# Nanobody mutations against a DUF3303 domain-containing protein

The target is a DUF3303 domain-containing protein from Desulfobotulus.

Target sequence: MQNIEIIRICAFNEASREEAVIKAREVIETCHNGGEGVAIWTSTDQSTDMLILLKRKGDIPIKSYSMEGLQIADYFSRFGWISHSLWQDIAPMEEKTSG

Starting nanobody, numbered sequentially rather than by an antibody scheme: DVQLVESGGGLVQAGGSLRVSCAASGRTSSNVAMGWFRQAPGKEREFVAAIWWFIGITYYADSVKGRFTISRDSAKNTVYLQMNSLKPEDTAVYYCAADLGVSSLEGLSEGSYDYWGQGTQVTVSS

This is the structural model for those sequences.
């Protein structure tokens, strides 16, 4: 069972999103776990929007934000509006292994 | 519940380098930030540098930016301050501090830190 923690950033403008993406790449490098389980997504139809996704370990539903997530949400609020949420995968996508 | 032990202070010539370290022990799992402050004789204690523990974002006082680097070793619960291009005005007792409170606190104020080390003397000769 997969859990993810999502920090959605609706940046003030396109330039703020560009700054936020640069900083998010830096955070992956400086995060205490080496950025493992961190992904950065930018919206293709809303040029101000991006996501930082944190993979959360464990089978038990996650009920609280991670310390990493709290620090990310706090810091990235300088770039725009933040939505911070927890998600559980209840129907996993079929995975294919390339050889 | 957290003990902080600084080490690595000493005497160094101007232009030289020194690295101080601070090992945290005890109940360290809640540590959200660690920082360095310094106090020169006859002056107020001032902020030097801080690191947000989990995501590694760093902050520096303007007077040390570009010369000092804060870093951490998560496995050892240890924070380091690499001090390069040292000047006589960097002479001070350097204090390690830990914040176990709120991730939204700015790391620039003494009041943000719950635990303090005893300090280590850094002396920069001209």
């Amino acid at each position: 069972m997969q859990n993810i923690e999502i920090i959605r950033i609706c940046a003030f403008n396109e330039a703020s999103r560009e700054e936020a993406v640069i900083k998010a790449r830096e955070v992956i490098e400086t995060c205490h776990n080496g950025g493992e389980g961190v992904a950065i997504w930018t919206s293709t139809d809303q040029s101000t929007d991006m996501l930082i996704l944190l993979k959360r370990k464990g089978d038990i539903p996650i009920k609280s934000y991670s310390m990493e997530g709290l620090q990310i949400a706090d810091y990235f609020s300088r770039f725009g509006w933040i939505s911070h949420s927890l998600w559980q995968d209840i129907a996993p996508m079929e995975e294919k292994t390339s050889g | 519940d957290v003990q902080l032990v600084e080490s690595g202070g000493g005497l160094v010539q101007a232009g030289g380098s020194l690295r101080v370290s601070c090992a945290a022990s005890g109940r360290t799992s809640s540590n959200v930030a660690m920082g360095w402050f310094r106090q020169a004789p006859g002056k107020e204690r001032e902020f030097v540098a801080a690191i947000w523990w989990f995501i590694g974002i760093t902050y520096y006082a303007d007077s040390v930016k570009g010369r000092f680097t804060i870093s951490r070793d998560s496995a050892k619960n240890t924070v380091y301050l690499q001090m390069n291009s040292l000047k006589p005005e960097d002479t001070a007792v350097y204090y390690c501090a830990a914040d176990l409170g709120v991730s939204s606190l700015e790391g620039l104020s003494e009041g943000s830190y719950d635990y303090w080390g005893q300090g280590t003397q850094v002396t920069v000769s001209s």

Every structure here, and every gain, loss or lack of change in stability, is computed rather than measured.

## 1. F54S

Q: What happens when F54, in the binder's CDR2 loop, becomes serine?

A: F54S is predicted to destabilize the complex greatly. F54 rests against target H32, M67, E68 and Q71, and its backbone hydrogen-bonds to Q71 and the H32 backbone. The mutant cannot be placed reliably on the target, probably because serine is too small to cover this patch. The starting design remains the baseline.

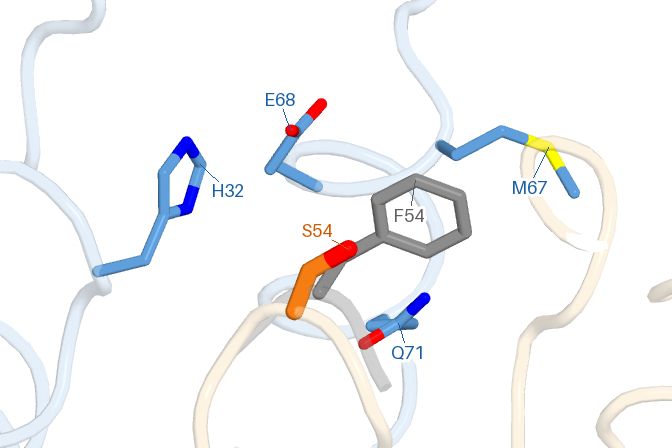
F54S near target H32, M67, E68 and Q71, with the old side chain gray, the new one orange and target residues blue. Each close-up shows one of several predicted models, with close polar atoms joined by dashes; only those that persist from model to model count as bonds in the text.

## 2. F54N+S103N

Q: How does the binder fare with F54N+S103N, which puts asparagine in both CDR2 and CDR3?

A: Strong destabilization is predicted, and no dependable binding arrangement emerges. Binder S103 only grazes target L70 and D74, so losing the well-packed F54 ring is the likelier cause, though the two mutations are not separated.

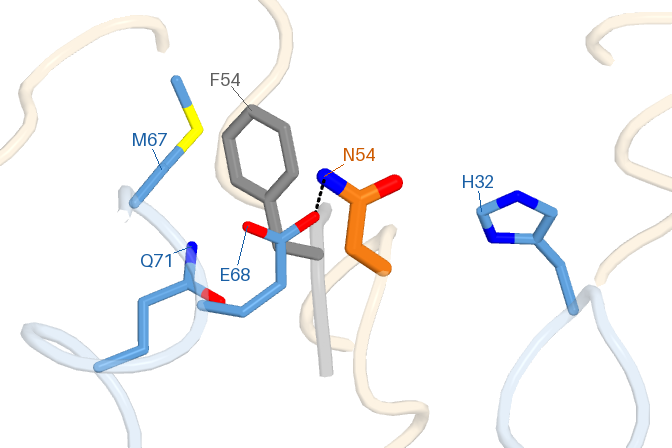
F54N beside target H32, M67, E68 and Q71.

## 3. F54H

Q: What does F54H, which swaps one aromatic ring for another, do to the complex?

A: On its own, it is predicted to destabilize the complex severely. The binder's position becomes uncertain, so histidine's contacts cannot be read. In this baseline, a smaller, more polar ring seems unable to replace phenylalanine against target H32, M67, E68 and Q71.

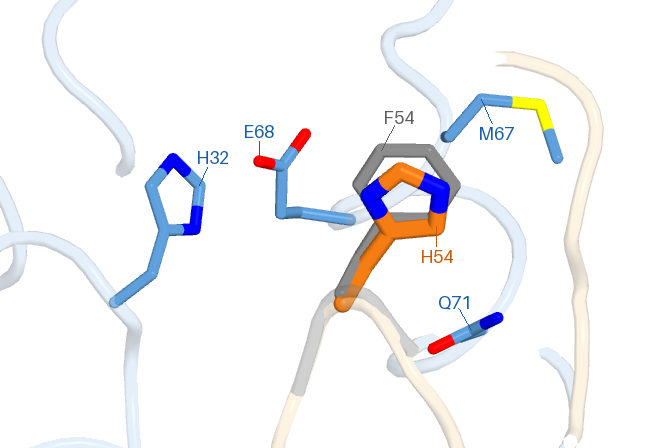
F54H with target H32, M67, E68 and Q71.

## 4. F54V+G56Y+S104I

Q: What follows from F54V+G56Y+S104I, spread over CDR2 and CDR3?

A: The combination is predicted to be highly destabilizing. It removes the F54 ring and adds bulk where binder G56 and S104 only brush target T30 and D74, respectively. Lost packing or crowding could be responsible, but there is no trustworthy structure to tell them apart.

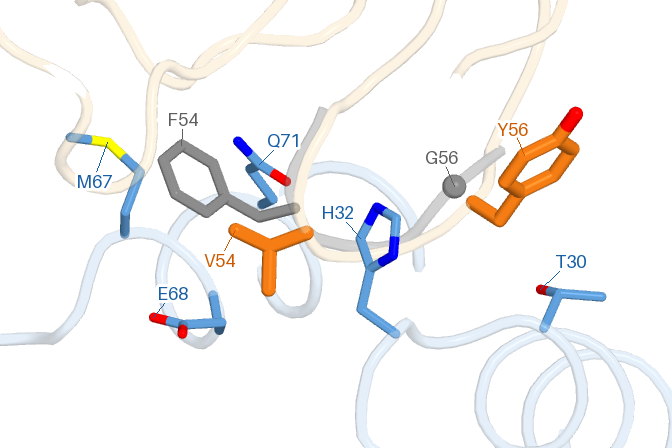
F54V+G56Y among target T30, H32, M67, E68 and Q71.

## 5. F54E

Q: How does the complex respond to a negative charge in CDR2, from F54E?

A: A large predicted destabilization follows, with no clear placement of the binder. Glutamate gives up the ring and would sit near target E68, where like charges may repel.

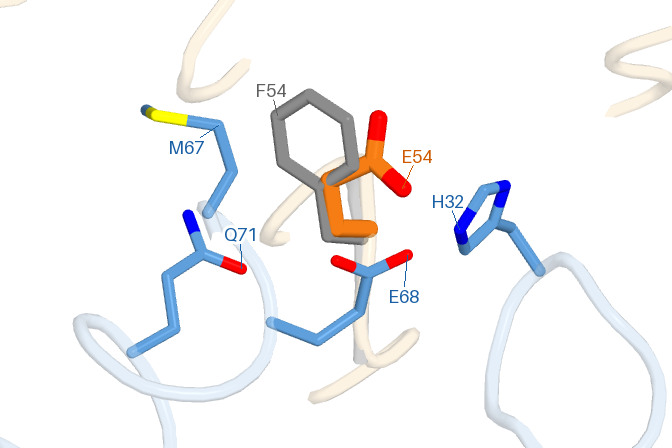
F54E laid onto the baseline pose, with target H32, M67, E68 and Q71.

## 6. S104A

Q: What is the effect of removing a CDR3 hydroxyl with S104A?

A: S104A is predicted to destabilize the complex. Serine and alanine both make only glancing contact with target D74, so the contacts do not explain the loss.

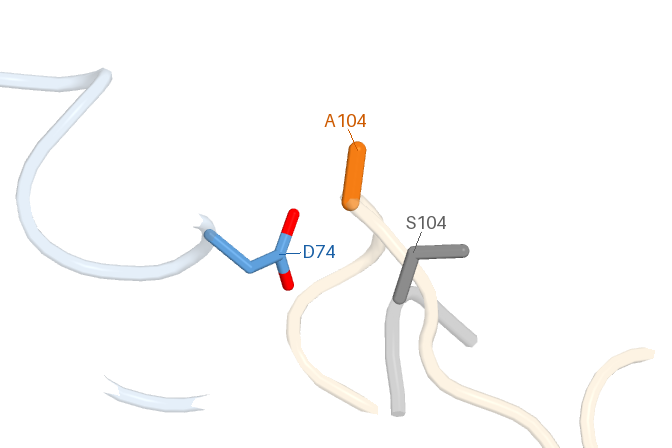
S104A next to target D74.

## 7. Y59R+S103E+S104A

Q: What comes of Y59R+S103E+S104A, which adds a positive charge to CDR2 and a negative one to CDR3?

A: These mutations are predicted to destabilize the complex sharply, leaving its geometry unresolved. In the baseline, binder Y59 skims target Y75 and R78, and both serines lie near target D74. Each new charge could therefore meet a like charge, although S104A is already unfavorable alone.

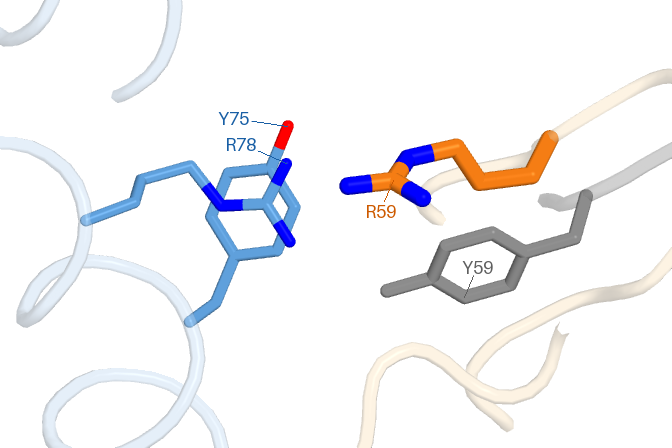
Y59R near target Y75 and R78.

## 8. F54I+G56D+S103N

Q: How does F54I+G56D+S103N compare with the baseline?

A: The predicted complex is far less stable, and the binder finds no convincing position. Isoleucine is hydrophobic but may lack the flat shape that suits the patch around target M67 and Q71. The other mutations, near target T30 and D74, may also contribute.

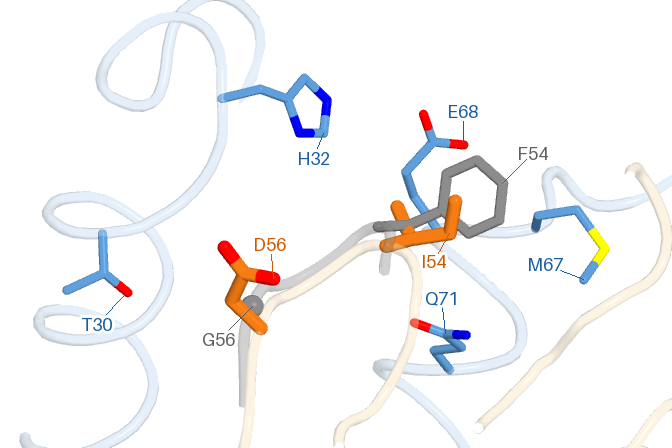
F54I+G56D with target T30, H32, M67, E68 and Q71.

## 9. W52Y+F54H+E106Q

Q: What results from W52Y+F54H+E106Q, which changes two CDR2 rings and removes a CDR3 charge?

A: Together they are predicted to stabilize the complex, and this mutant becomes the baseline. Binder Y52 keeps tryptophan's contacts with target Q71 and Y75, and adds packing and a hydrogen bond to D74. Binder H54 retains phenylalanine's contacts and gains a hydrogen bond to Q71. Where binder E106 has no lasting contact, Q106 lies against target D74 and Y75 and hydrogen-bonds to their backbone, perhaps because D74 no longer repels it.

Elsewhere, binder V32 settles against target Q71, binder V102 meets target L70, and binder I55 forms a backbone-to-backbone hydrogen bond with target C31. No single mutation can take the credit, but the contrast with F54H alone shows that its partners matter.

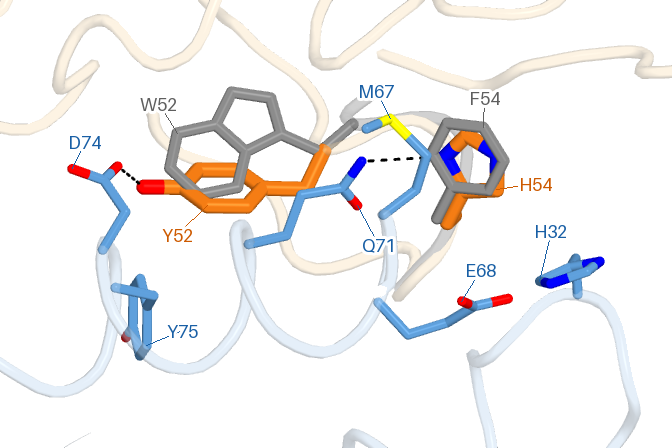
W52Y+F54H amid target H32, M67, E68, Q71, D74 and Y75.

## 10. Q106F

Q: What does an aromatic side chain do at binder position 106, in Q106F?

A: It is predicted to destabilize the complex heavily. Glutamine's packing and hydrogen bonds at target D74 and Y75 give way to a faint contact with D74. A nonpolar ring has no way to replace those bonds, which plausibly explains the loss.

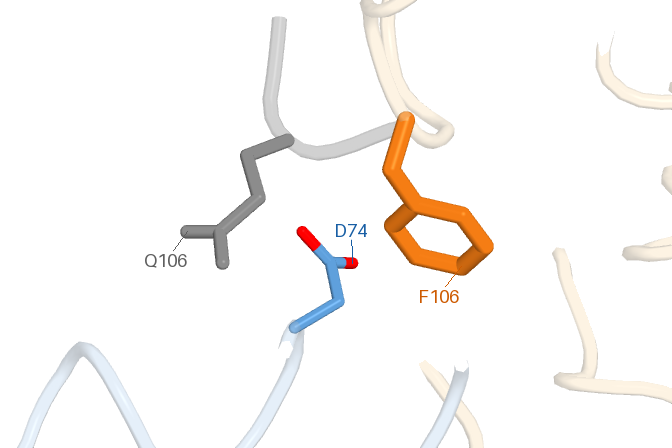
Q106F by target D74, with the old binder laid onto the new pose.

## 11. Y52S

Q: How does the binder fare when Y52S keeps a hydroxyl in CDR2 but removes the ring?

A: Y52S is predicted to be strongly destabilizing, and no reliable bound structure remains. Serine is probably too short either to reach target D74 or to lean on Q71 and Y75 as tyrosine does.

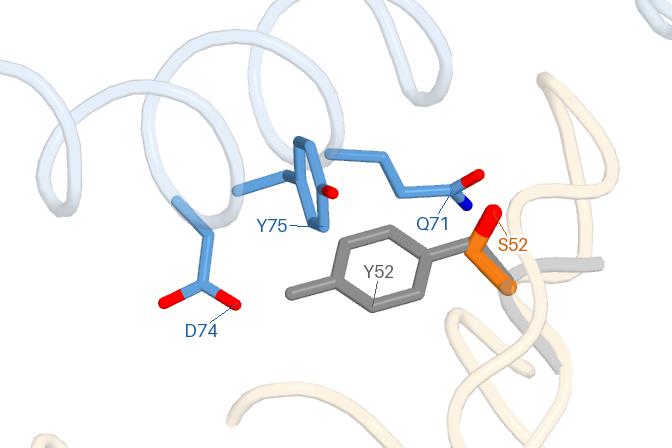
Y52S laid onto the baseline pose, with target Q71, D74 and Y75.

## 12. L105F

Q: What happens when L105F enlarges a hydrophobic CDR3 residue?

A: The prediction is a destabilized complex. The backbone hydrogen bond from binder L105 to target D74 dwindles to a light touch. Binder V32 loses its packing with target Q71, H54 loses a hydrogen bond to that residue, and I55 loses its bond to target C31. The larger ring may shift how the whole binder sits.

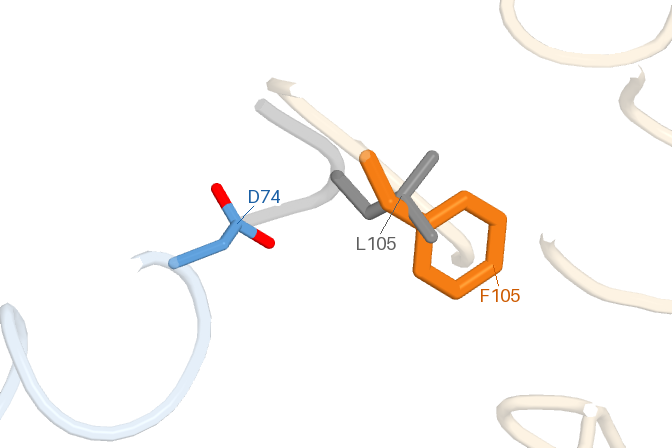
L105F beside target D74.

## 13. V32H+Y59M

Q: What is the result of V32H+Y59M, in the binder's CDR1 and CDR2?

A: The pair is predicted to stabilize the complex and is carried forward. Binder H32, distinct from the target's H32, keeps valine's packing and backbone hydrogen bond with target Q71 and adds a hydrogen bond to D74. Binder M59 rests on target Y75 as tyrosine does. The new bond is a plausible source of the gain, but neither mutation is tested alone.

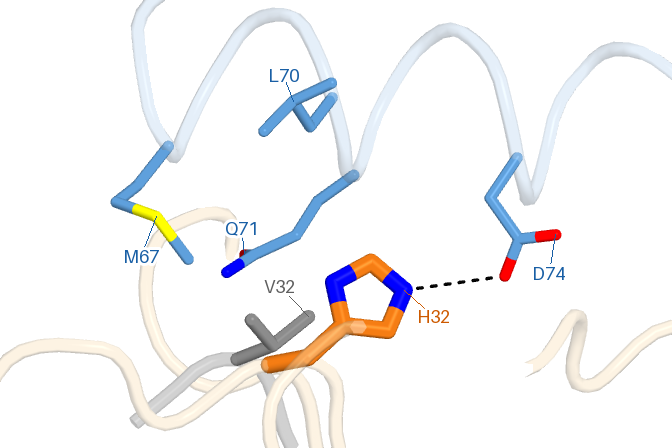
V32H with target M67, L70, Q71 and D74.

## 14. N31M

Q: How does N31M, which replaces a CDR1 amide with a flexible nonpolar chain, affect the complex?

A: N31M is predicted to stabilize it and joins the baseline. Binder N31 only grazes target M67 and Q71, whereas M31 hydrogen-bonds to Q71 through its backbone. Methionine may therefore act indirectly, by adjusting the position of the loop.

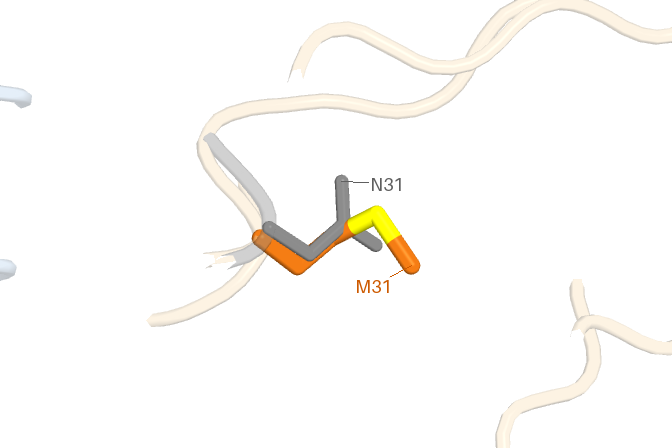
N31M, with no target residue close enough to be drawn.

## 15. V102L

Q: What does lengthening a CDR3 side chain with V102L do?

A: Stabilization is predicted, and the mutation is kept. Binder V102 sits against target L70, yet L102 has no persistent target contact. Meanwhile, the backbones of binder W53 and G107 gain hydrogen bonds to target Q71 and D74, respectively, suggesting that the benefit comes from how the loops settle.

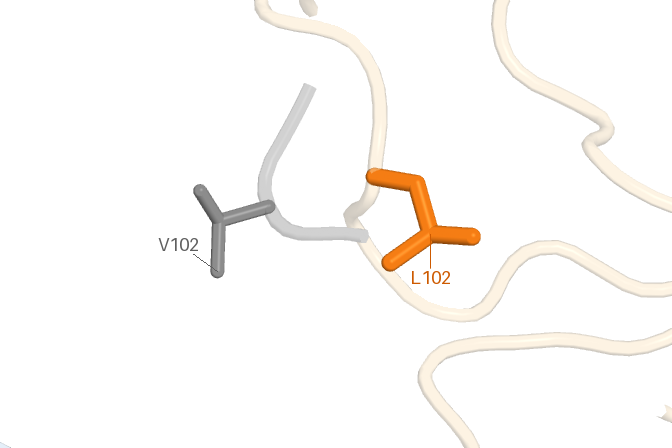
V102L, with the old binder laid onto the new pose and no target residue close enough to be drawn.

## 16. Y52F

Q: What happens when Y52F keeps the CDR2 ring but removes its hydroxyl?

A: This mutation is predicted to destabilize the complex greatly. F52 still lies against target Q71 and Y75 but loses both the packing and the hydrogen bond with D74. Binder H32 also parts from target L70, and binder G107 loses its bond to D74. Taken with Y52S, this suggests that the position needs a hydroxyl held out on a ring.

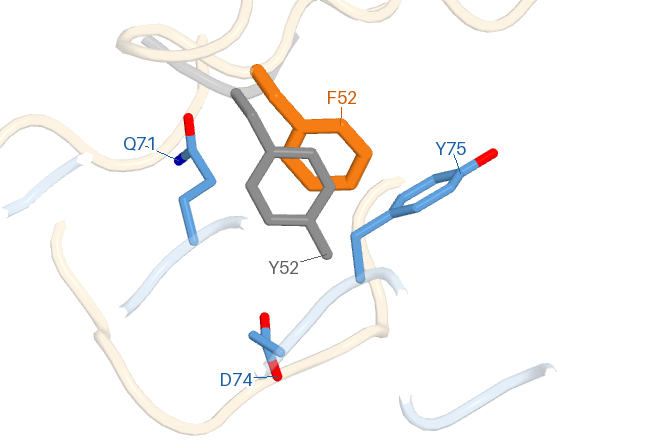
Y52F near target Q71, D74 and Y75.

## 17. G56N

Q: How does the complex respond when G56N gives a CDR2 glycine a side chain?

A: G56N is predicted to destabilize it. Position 56 still only brushes target T30, but binder H54 loses its packing and backbone bond with target H32, and binder I55 loses its backbone bond with target C31. Glycine may permit a loop shape that these neighbors need.

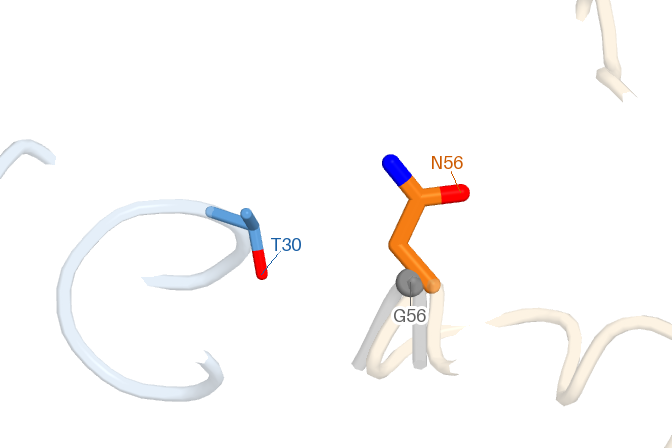
G56N next to target T30.

## 18. H32Q

Q: What is the effect of exchanging a CDR1 ring for an amide, with binder mutation H32Q?

A: The exchange is predicted to destabilize the complex. Q32 hydrogen-bonds to target Q71 but lacks histidine's backbone bond to that residue, its bond to D74 and its packing across L70, Q71 and D74. The backbone bonds from binder W53 and G107 also disappear. Polarity alone appears insufficient here.

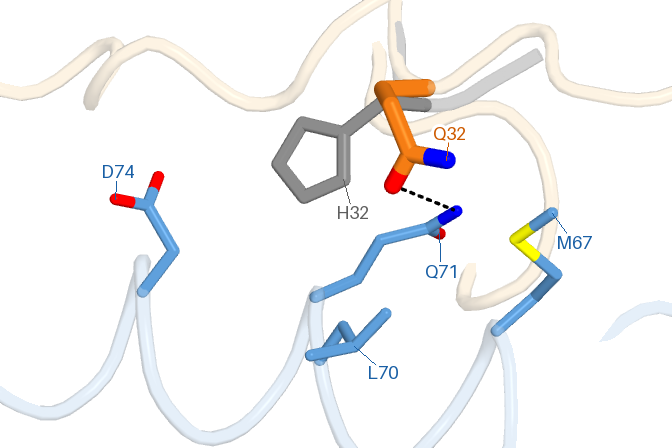
H32Q with target M67, L70, Q71 and D74.

## 19. G56H

Q: What comes of placing a ring at binder position 56, with G56H?

A: A large destabilization is predicted, so the baseline stands. Contact with target T30 stays marginal, while binder H54 loses its packing and backbone bond with target H32, and binder W53 loses its bond to target Q71. As with asparagine, a side chain here seems to disturb the surrounding loop.

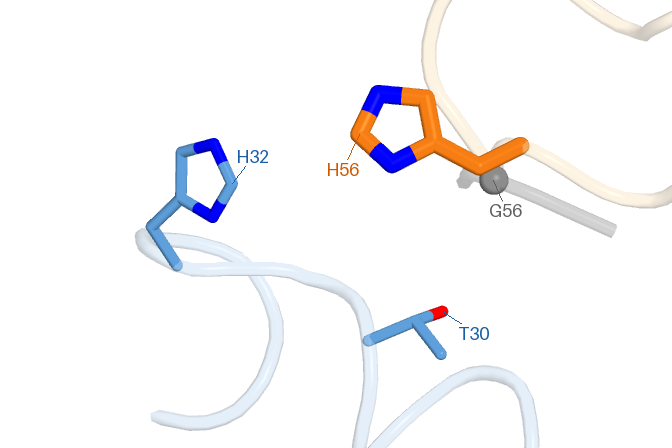
G56H beside target T30 and H32.

## The final design

The best design is the mutant from trial 15, carrying N31M+V32H+W52Y+F54H+Y59M+V102L+E106Q. Together these mutations are predicted to stabilize the complex greatly relative to the start, and the interface is modelled with confidence.

Final sequence: DVQLVESGGGLVQAGGSLRVSCAASGRTSSMHAMGWFRQAPGKEREFVAAIYWHIGITMYADSVKGRFTISRDSAKNTVYLQMNSLKPEDTAVYYCAADLGLSSLQGLSEGSYDYWGQGTQVTVSS

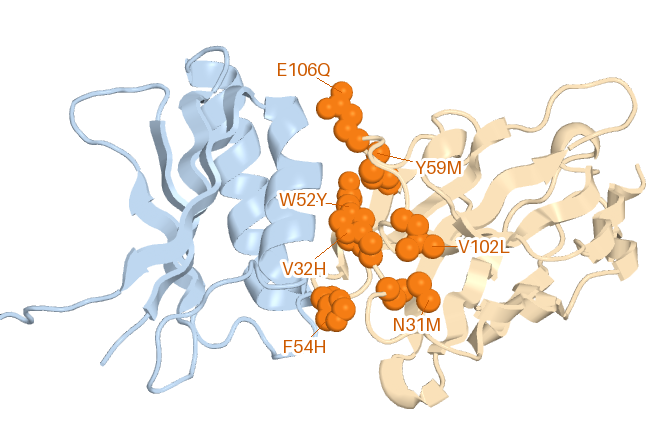
The whole final complex, with the target pale blue, the binder pale orange and side chains that differ from the start as orange spheres.

## What this target wants from a binder

The predictions favor a binder that meets target Q71, D74 and Y75 with rings that both pack and hydrogen-bond. Tyrosine at binder position 52 and histidine at 32 each do this at D74. Position 54 favors a ring against target H32, M67, E68 and Q71, with histidine succeeding only in the company of W52Y+E106Q.

Hydrophobic side chains support this core: binder I55 lies against target V27, E68, Q71 and I72, binder I57 against E26, V27 and Y75, and binder M59 against Y75. The backbones of binder residues 32 and 53 to 55 hydrogen-bond to target Q71, and that of G107 to D74, while framework R72 bonds to the backbone of target T30. The predictions also favor glycine at 56, methionine at 31 and leucine at 102, probably for their effects on loop shape, and glutamine over phenylalanine at 106.

The changes to avoid, by these predictions, are small or acidic residues at binder position 54, loss of the ring or hydroxyl at 52, glutamine at 32, added side chains at 56, alanine at 104, and phenylalanine at 105 or 106.